A surface made mostly of β-strands poses a mixed chemical problem: a binder must cover exposed aromatic rings while satisfying the hydroxyls, carboxylates and backbone groups around them. Here the surface belongs to a YaeQ family protein from Pseudomonadota, and the binder is a 75-residue miniprotein that meets it with two helices.

Target sequence: MALKATIFKVDLQVADLDRGHFADYALTIARHPSETDERMMVRLLAFALYASEDLSFGKGISTDDEAALWEIDPSGVIRLWIELGLPDETRLRKASHKADRAALITFGGRGVDVWWRTNAEALKRFGNLEVWQITPEDGAALAGLAERKMKFSCTLQEGTVYFEGLELHPIRLQ

Starting binder sequence: SNLSPEEKARLARKLTRNIKAFAAEKIAVAEAMKKVAKVEDREKRRKYSAVLERRMEYLKGQTREAKRALREVTA

This is the structural model for those sequences.
Amino acid sequence: MALKATIFKVDLQVADLDRGHFADYALTIARHPSETDERMMVRLLAFALYASEDLSFGKGISTDDEAALWEIDPSGVIRLWIELGLPDETRLRKASHKADRAALITFGGRGVDVWWRTNAEALKRFGNLEVWQITPEDGAALAGLAERKMKFSCTLQEGTVYFEGLELHPIRLQ
Amino acid sequence: SNLSPEEKARLARKLTRNIKAFAAEKIAVAEAMKKVAKVEDREKRRKYSAVLERRMEYLKGQTREAKRALREVTA
Repeated sequence: MALKATIFKVDLQVADLDRGHFADYALTIARHPSETDERMMVRLLAFALYASEDLSFGKGISTDDEAALWEIDPSGVIRLWIELGLPDETRLRKASHKADRAALITFGGRGVDVWWRTNAEALKRFGNLEVWQITPEDGAALAGLAERKMKFSCTLQEGTVYFEGLELHPIRLQ
Repeated sequence: SNLSPEEKARLARKLTRNIKAFAAEKIAVAEAMKKVAKVEDREKRRKYSAVLERRMEYLKGQTREAKRALREVTA
């Protein structure tokens, strides 16, 4: 028996002062039964950080050929490939080769340090890959915002992310 | 509400943190308004100013609501 995704509705207002991007988004996010609220909310944060009209969520966490989020221009060029969590090098190599830019947003706390020690040297070869960490404290705070219908505002200034009453500090790893 | 003393304390700490974050964001939005006022493109200047003005009003409302809730749980 296949379990159904839970549908979340989000009105997201973005004021990104670092990029000069100001836009409102009406989003529908499908949370797969195996996906935690933290991962879903990190997906939403990633959308806010890289927001554009061409940015979209991939279909799901089990699809090897799709990014977690990606920006694809009208001609089919992948301008940005975003991954979440602690993927292996092979997946990040695919992202780096297929897209103009790649981003990885790590979260989850306990395994990130070990994963980074294991992978950091190999990932240096991908010059178009940036790597971020969402701290365990920030990830837990984000997860606590999850509701079926959400209205969020997000302001980004000088590397600080103000996300609906939270003050978040993503850490640049690469 | 019918919250336990422990639940009230946790909510009070959360509300206090939220109020501080709202205050910091209001400062950031105010700084952004100053920068947007210098944008040469008139249509962009008007559009961006309107977004930031709505954001400021939203933050003021959120702050009032959070302060009211904090008073209730600490009364």

Initially, the binder's first helix lies against target Leu17, Thr155, Gln157, Tyr162 and Gly165, while its second reaches from target Phe22 past Ser153 to Glu164. All structures are predicted, and each outcome comes from comparing modelled interfaces, not from measurement. Every design mutates the best sequence so far, called the template.

The first design, A28L with V51H, is computed to be strongly favorable and becomes the template. On the first helix, Leu28 keeps alanine's contact with target Gln157 and also reaches Tyr162. On the second, Val51 only grazed target Phe22, whereas His51 lies against Gln13, Phe22 and Ala23 and hydrogen bonds to Asp24 and the Val14 backbone. Both larger side chains plausibly fill vacant space.

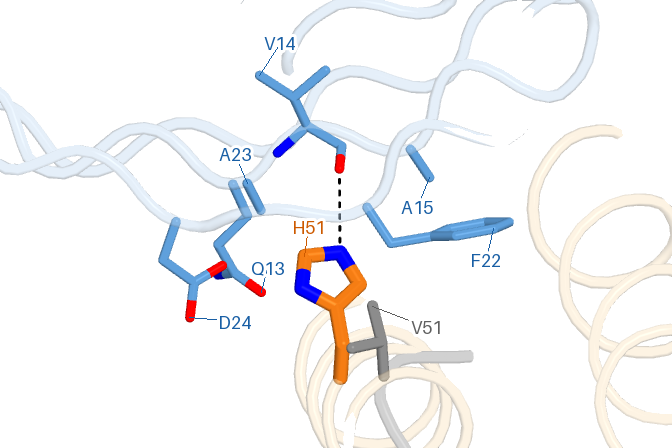
V51H beside target Gln13, Val14, Phe22 and Asp24, with the old side chain gray, the new one orange and target residues blue. In every panel, a dashed line is a polar contact in that particular model; some don't hold up in repeat predictions, and the text doesn't count them.

Y58W with Q62K is computed to be strongly unfavorable. Binder Tyr58 hydrogen bonds to target Glu164 and the Lys151 backbone, and tryptophan loses both bonds. Lys62 replaces a hydrogen bond to target Glu164 with a salt bridge, which apparently cannot compensate.

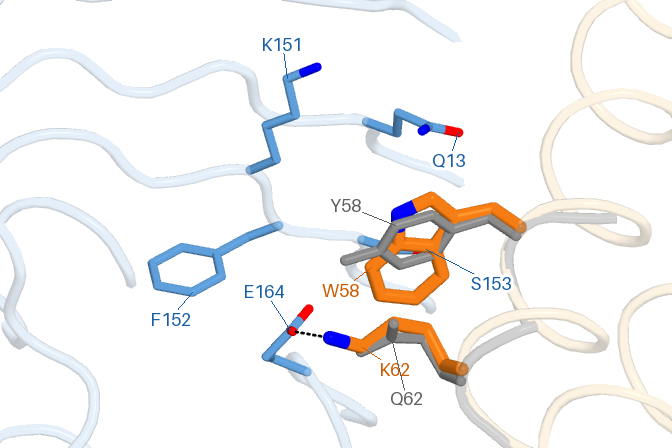
Y58W and Q62K near target Lys151, Ser153 and Glu164.

For E25H with R55S, the computed effect is neutral, and the template stays. His25 keeps the hydrogen bond to target Thr155 and trades one to Ser153 for one to the Glu164 backbone. Ser55 bonds only to target Gln13, giving up arginine's links to Ser153, Cys154 and Thr155. Gains and losses may cancel.

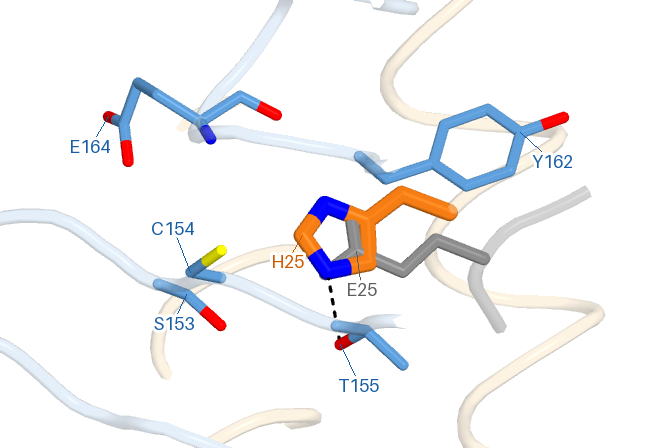
E25H among target Ser153, Thr155, Tyr162 and Glu164.

Pairing E25L with L59Y gives a strongly unfavorable prediction, with no reliable placement of the binder. Leucine cannot reproduce Glu25's hydrogen bonds to target Ser153 and Thr155, though added bulk at binder position 59, previously just brushing Ser153, could also matter.

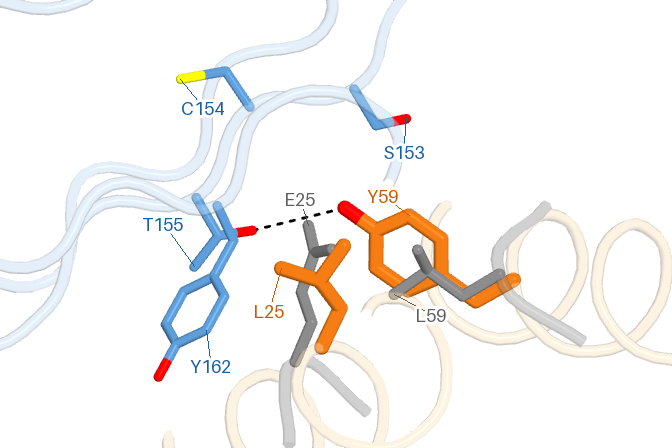
E25L and L59Y with target Ser153, Thr155 and Tyr162.

N18Q, E25G and H51R together are computed to be highly unfavorable, and the binding geometry becomes uncertain. Glycine removes Glu25's bonding groups and may loosen the helix, while arginine may fit poorly where His51 meets target Phe22 and Asp24.

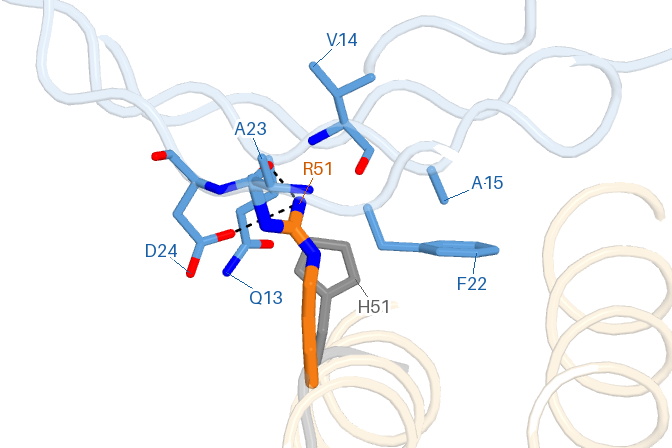
H51R with target Val14, Phe22 and Asp24.

R17K with L28P also comes out strongly unfavorable, leaving no trustworthy pose. Binder Arg17 hardly reaches the target, but Leu28 rests on target Gln157 and Tyr162. Proline, lacking the amide hydrogen that a helix relies on, is the likelier cause.

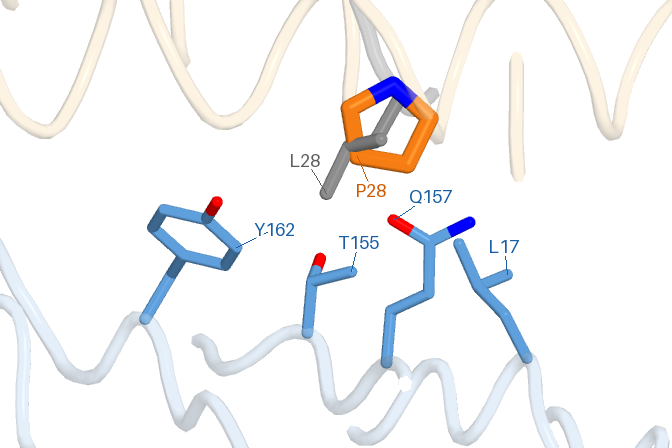
L28P facing target Gln157 and Tyr162.

The design carrying A24L and Q62A is computed to be very unfavorable. Binder Leu24 touches only target Tyr162, as alanine already did, and Ala62 loses glutamine's hydrogen bond to target Glu164. Either crowding or the missing bond could be responsible.

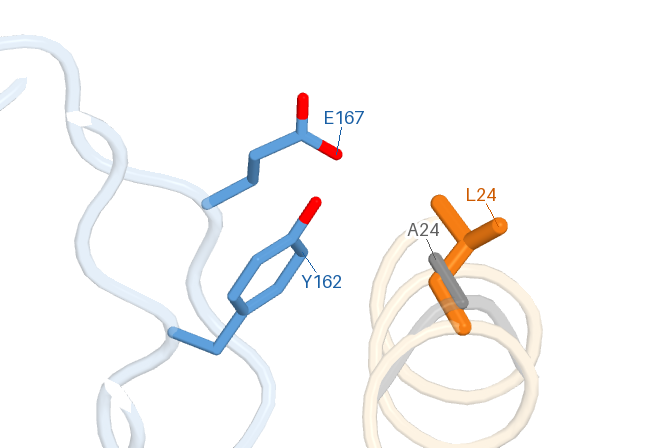
A24L beside target Tyr162 and Glu167.

A strongly unfavorable prediction follows from N18L with F22Y. Leu18 settles against target Gly165, but binder residue 22 loses its contact with target Glu164. Elsewhere, binder Glu25 and Tyr58 lose hydrogen bonds to target Ser153 and Lys151 respectively, suggesting that changes beside this target loop shift both helices.

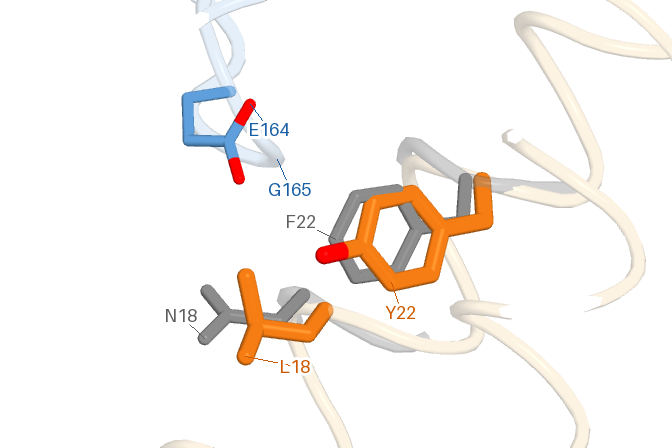
F22Y and N18L at target Glu164 and Gly165.

E25Y with Y48K is computed to be strongly unfavorable, and its contacts cannot be assigned reliably. Tyrosine may be too large for Glu25's place by target Thr155, and Lys48 removes an aromatic partner of target Phe22.

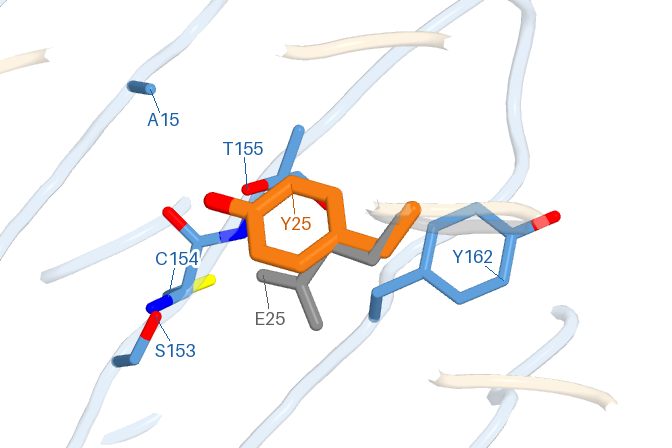
E25Y, laid onto the template's pose, near target Ser153, Thr155 and Tyr162.

Combining E25I, L52M and Q62N is likewise highly unfavorable in the model, which finds no dependable arrangement. Isoleucine cannot hydrogen bond to target Ser153 or Thr155. The other mutations alter side chains that meet target Phe22 and Glu164, so the cause is unresolved.

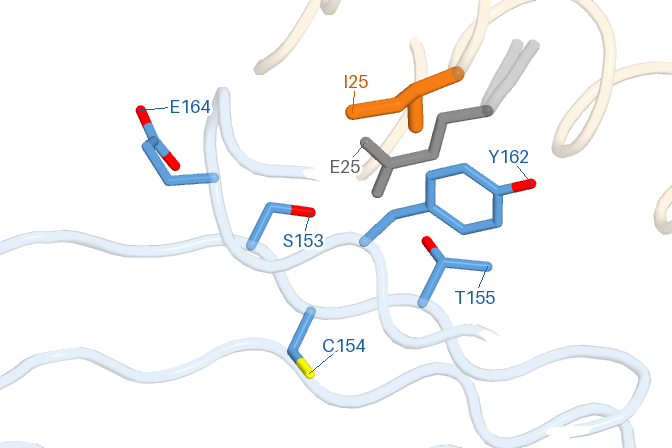
E25I among target Ser153, Thr155 and Tyr162.

F22I with Y48F is computed to be very unfavorable. Binder Ile22 retains target Gly165 but loses Glu164, while Phe48 still contacts target Phe22. Binder Glu25 and Arg55 both lose hydrogen bonds to target Ser153, so modest packing changes may disturb the polar center.

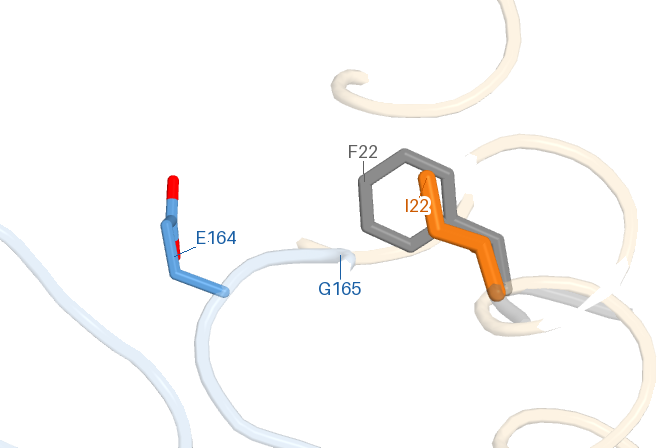
F22I against target Glu164 and Gly165.

E25Q with V39Y is computed to be favorable, and both enter the template. Gln25 keeps the bonds to target Ser153 and Thr155 and adds one to the Glu164 backbone, plausibly because an amide can donate hydrogen bonds as well as accept them. Tyr39, in a binder loop, skims target Phe22, where valine made no lasting contact. Binder Leu28 also gains target Leu17 and Thr155. The two mutations' shares cannot be separated.

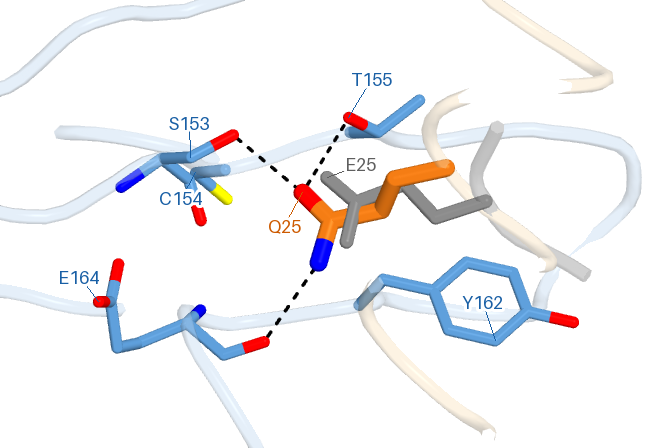
E25Q with target Ser153, Thr155, Tyr162 and Glu164.

On this template, H51Y, Y58H and Q62R are strongly unfavorable by computation. Tyr51 adds a bond to the target Ala23 backbone, and Arg62 forms a salt bridge with target Glu164. However, His58 loses tyrosine's hydrogen bonds, and binder Gln25 and Arg55 both lose theirs to target Ser153. These losses appear to outweigh the gains.

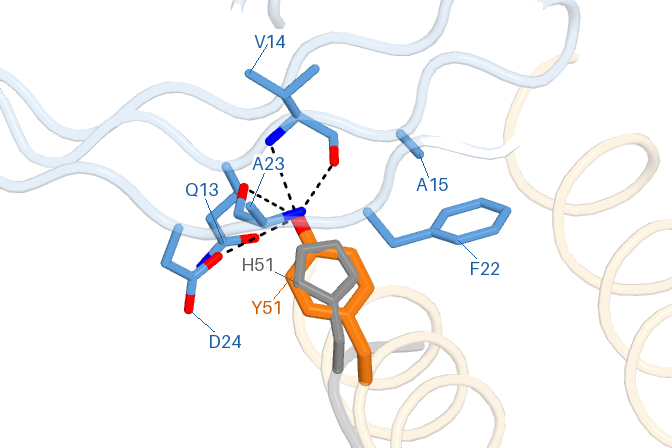
H51Y beside target Val14, Phe22, Ala23 and Asp24.

The combination of H51F, R55Q and Y58H is computed to be favorable and is carried forward. Phe51 exchanges histidine's hydrogen bonds for broad packing across target Gln13 to Ala15 and Phe22 to Asp24. Gln55 preserves arginine's bonds to target Ser153 and Thr155 and adds the Cys154 backbone. Here His58 does bond to target Glu164. Since Y58H also appears in the preceding design, its effect probably depends on its neighbors.

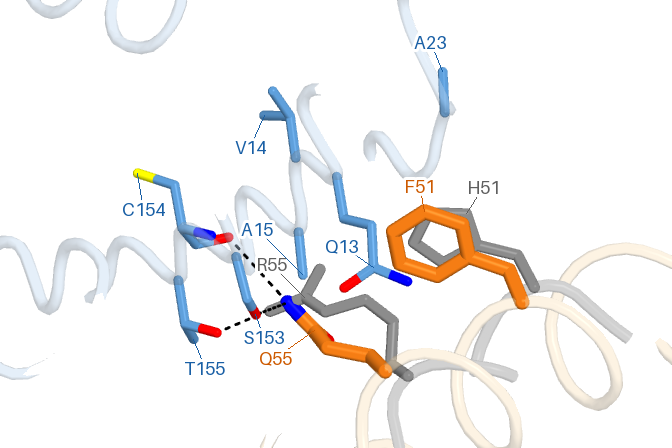
H51F and R55Q with target Gln13, Ala23, Ser153 and Thr155.

N18T with L28S is computed to be unfavorable. Thr18 touches target Gly165 but lacks asparagine's bond to its backbone. Ser28 hydrogen bonds to target Gln157, seemingly a poor exchange for leucine's coverage of Thr155, Gln157 and Tyr162.

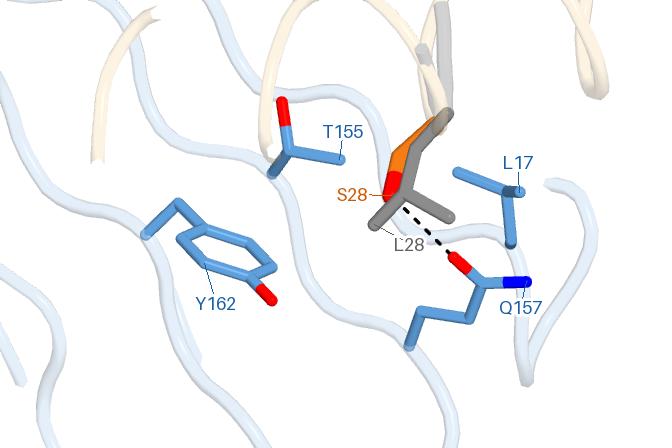
L28S near target Thr155, Gln157 and Tyr162.

Q25E with E31K makes essentially no computed difference, so the template is kept. Glu25 bonds to target Ser153 and Thr155 just as glutamine does, and binder residue 31 makes no steady contact in either form.

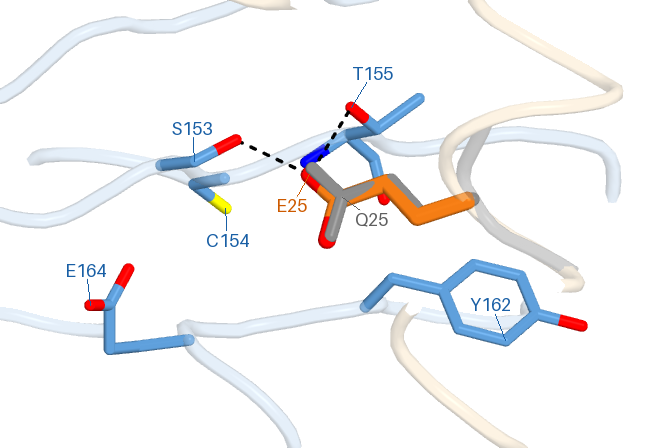
Q25E beside target Ser153, Thr155 and Tyr162.

Together, N18S, A21F and L28S are computed to be strongly unfavorable. Phe21 extends from target Gly165 onto Leu166 and Glu167, but Ser18 loses the Gly165 backbone bond, and Ser28 again trades much of leucine's packing for a bond to target Gln157. The contacts do not explain why this fares so much worse than the template when the other Ser28 design loses less.

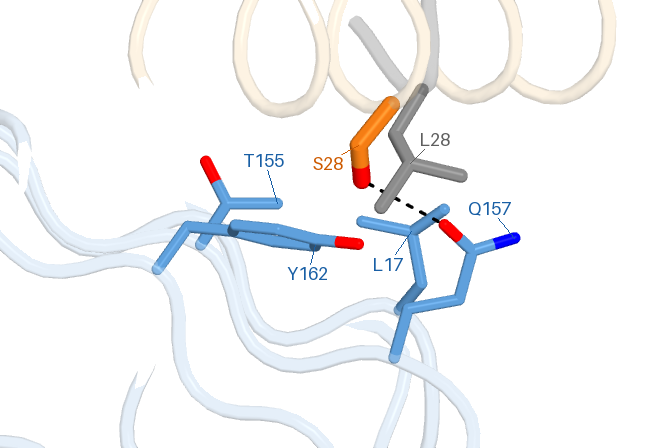
L28S with target Leu17, Thr155, Gln157 and Tyr162.

The best design overall carries E25Q, A28L, V39Y, V51F, R55Q and Y58H. Its interface is confidently modelled, and its predicted binding is far more favorable than that of the start.

Its sequence: SNLSPEEKARLARKLTRNIKAFAAQKILVAEAMKKVAKYEDREKRRKYSAFLERQMEHLKGQTREAKRALREVTA

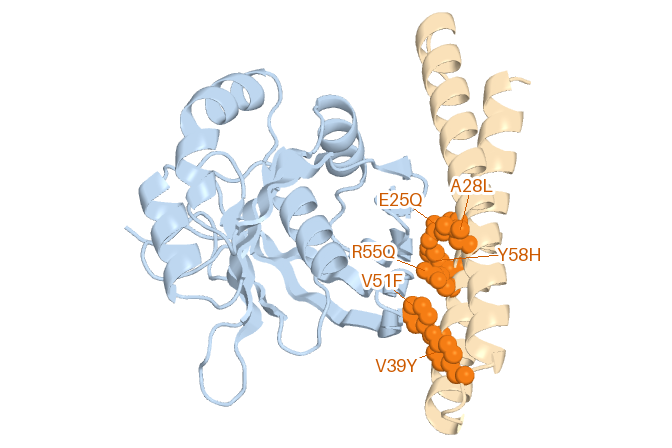
The whole complex, with the target pale blue, the binder pale orange and side chains that differ from the start as orange spheres.

The predictions favor a polar center flanked by hydrophobic packing. At the center, binder positions 25 and 55 suit hydrogen-bonding side chains that reach target Ser153 and Thr155. Glutamine serves at both, and glutamate appears comparable at 25. On one flank, Leu28 covers target Gln157 and Tyr162, while Phe51, Tyr48, Leu52 and Val36 surround target Phe22. On the other, binder Asn18 and Phe22 hold the target's Glu164–Gly165 loop, helped by a tyrosine or histidine at 58 that bonds to Glu164.

Because mutations come in groups, the cautions are inferences. The predictions disfavor glycine, aliphatic residues or tyrosine at binder position 25, proline or serine at 28, tryptophan at 58, and the replacements tried at 18, 22, 48 and 62. They also disfavor extra bulk or salt bridges that come at the expense of hydrogen bonds to target Ser153.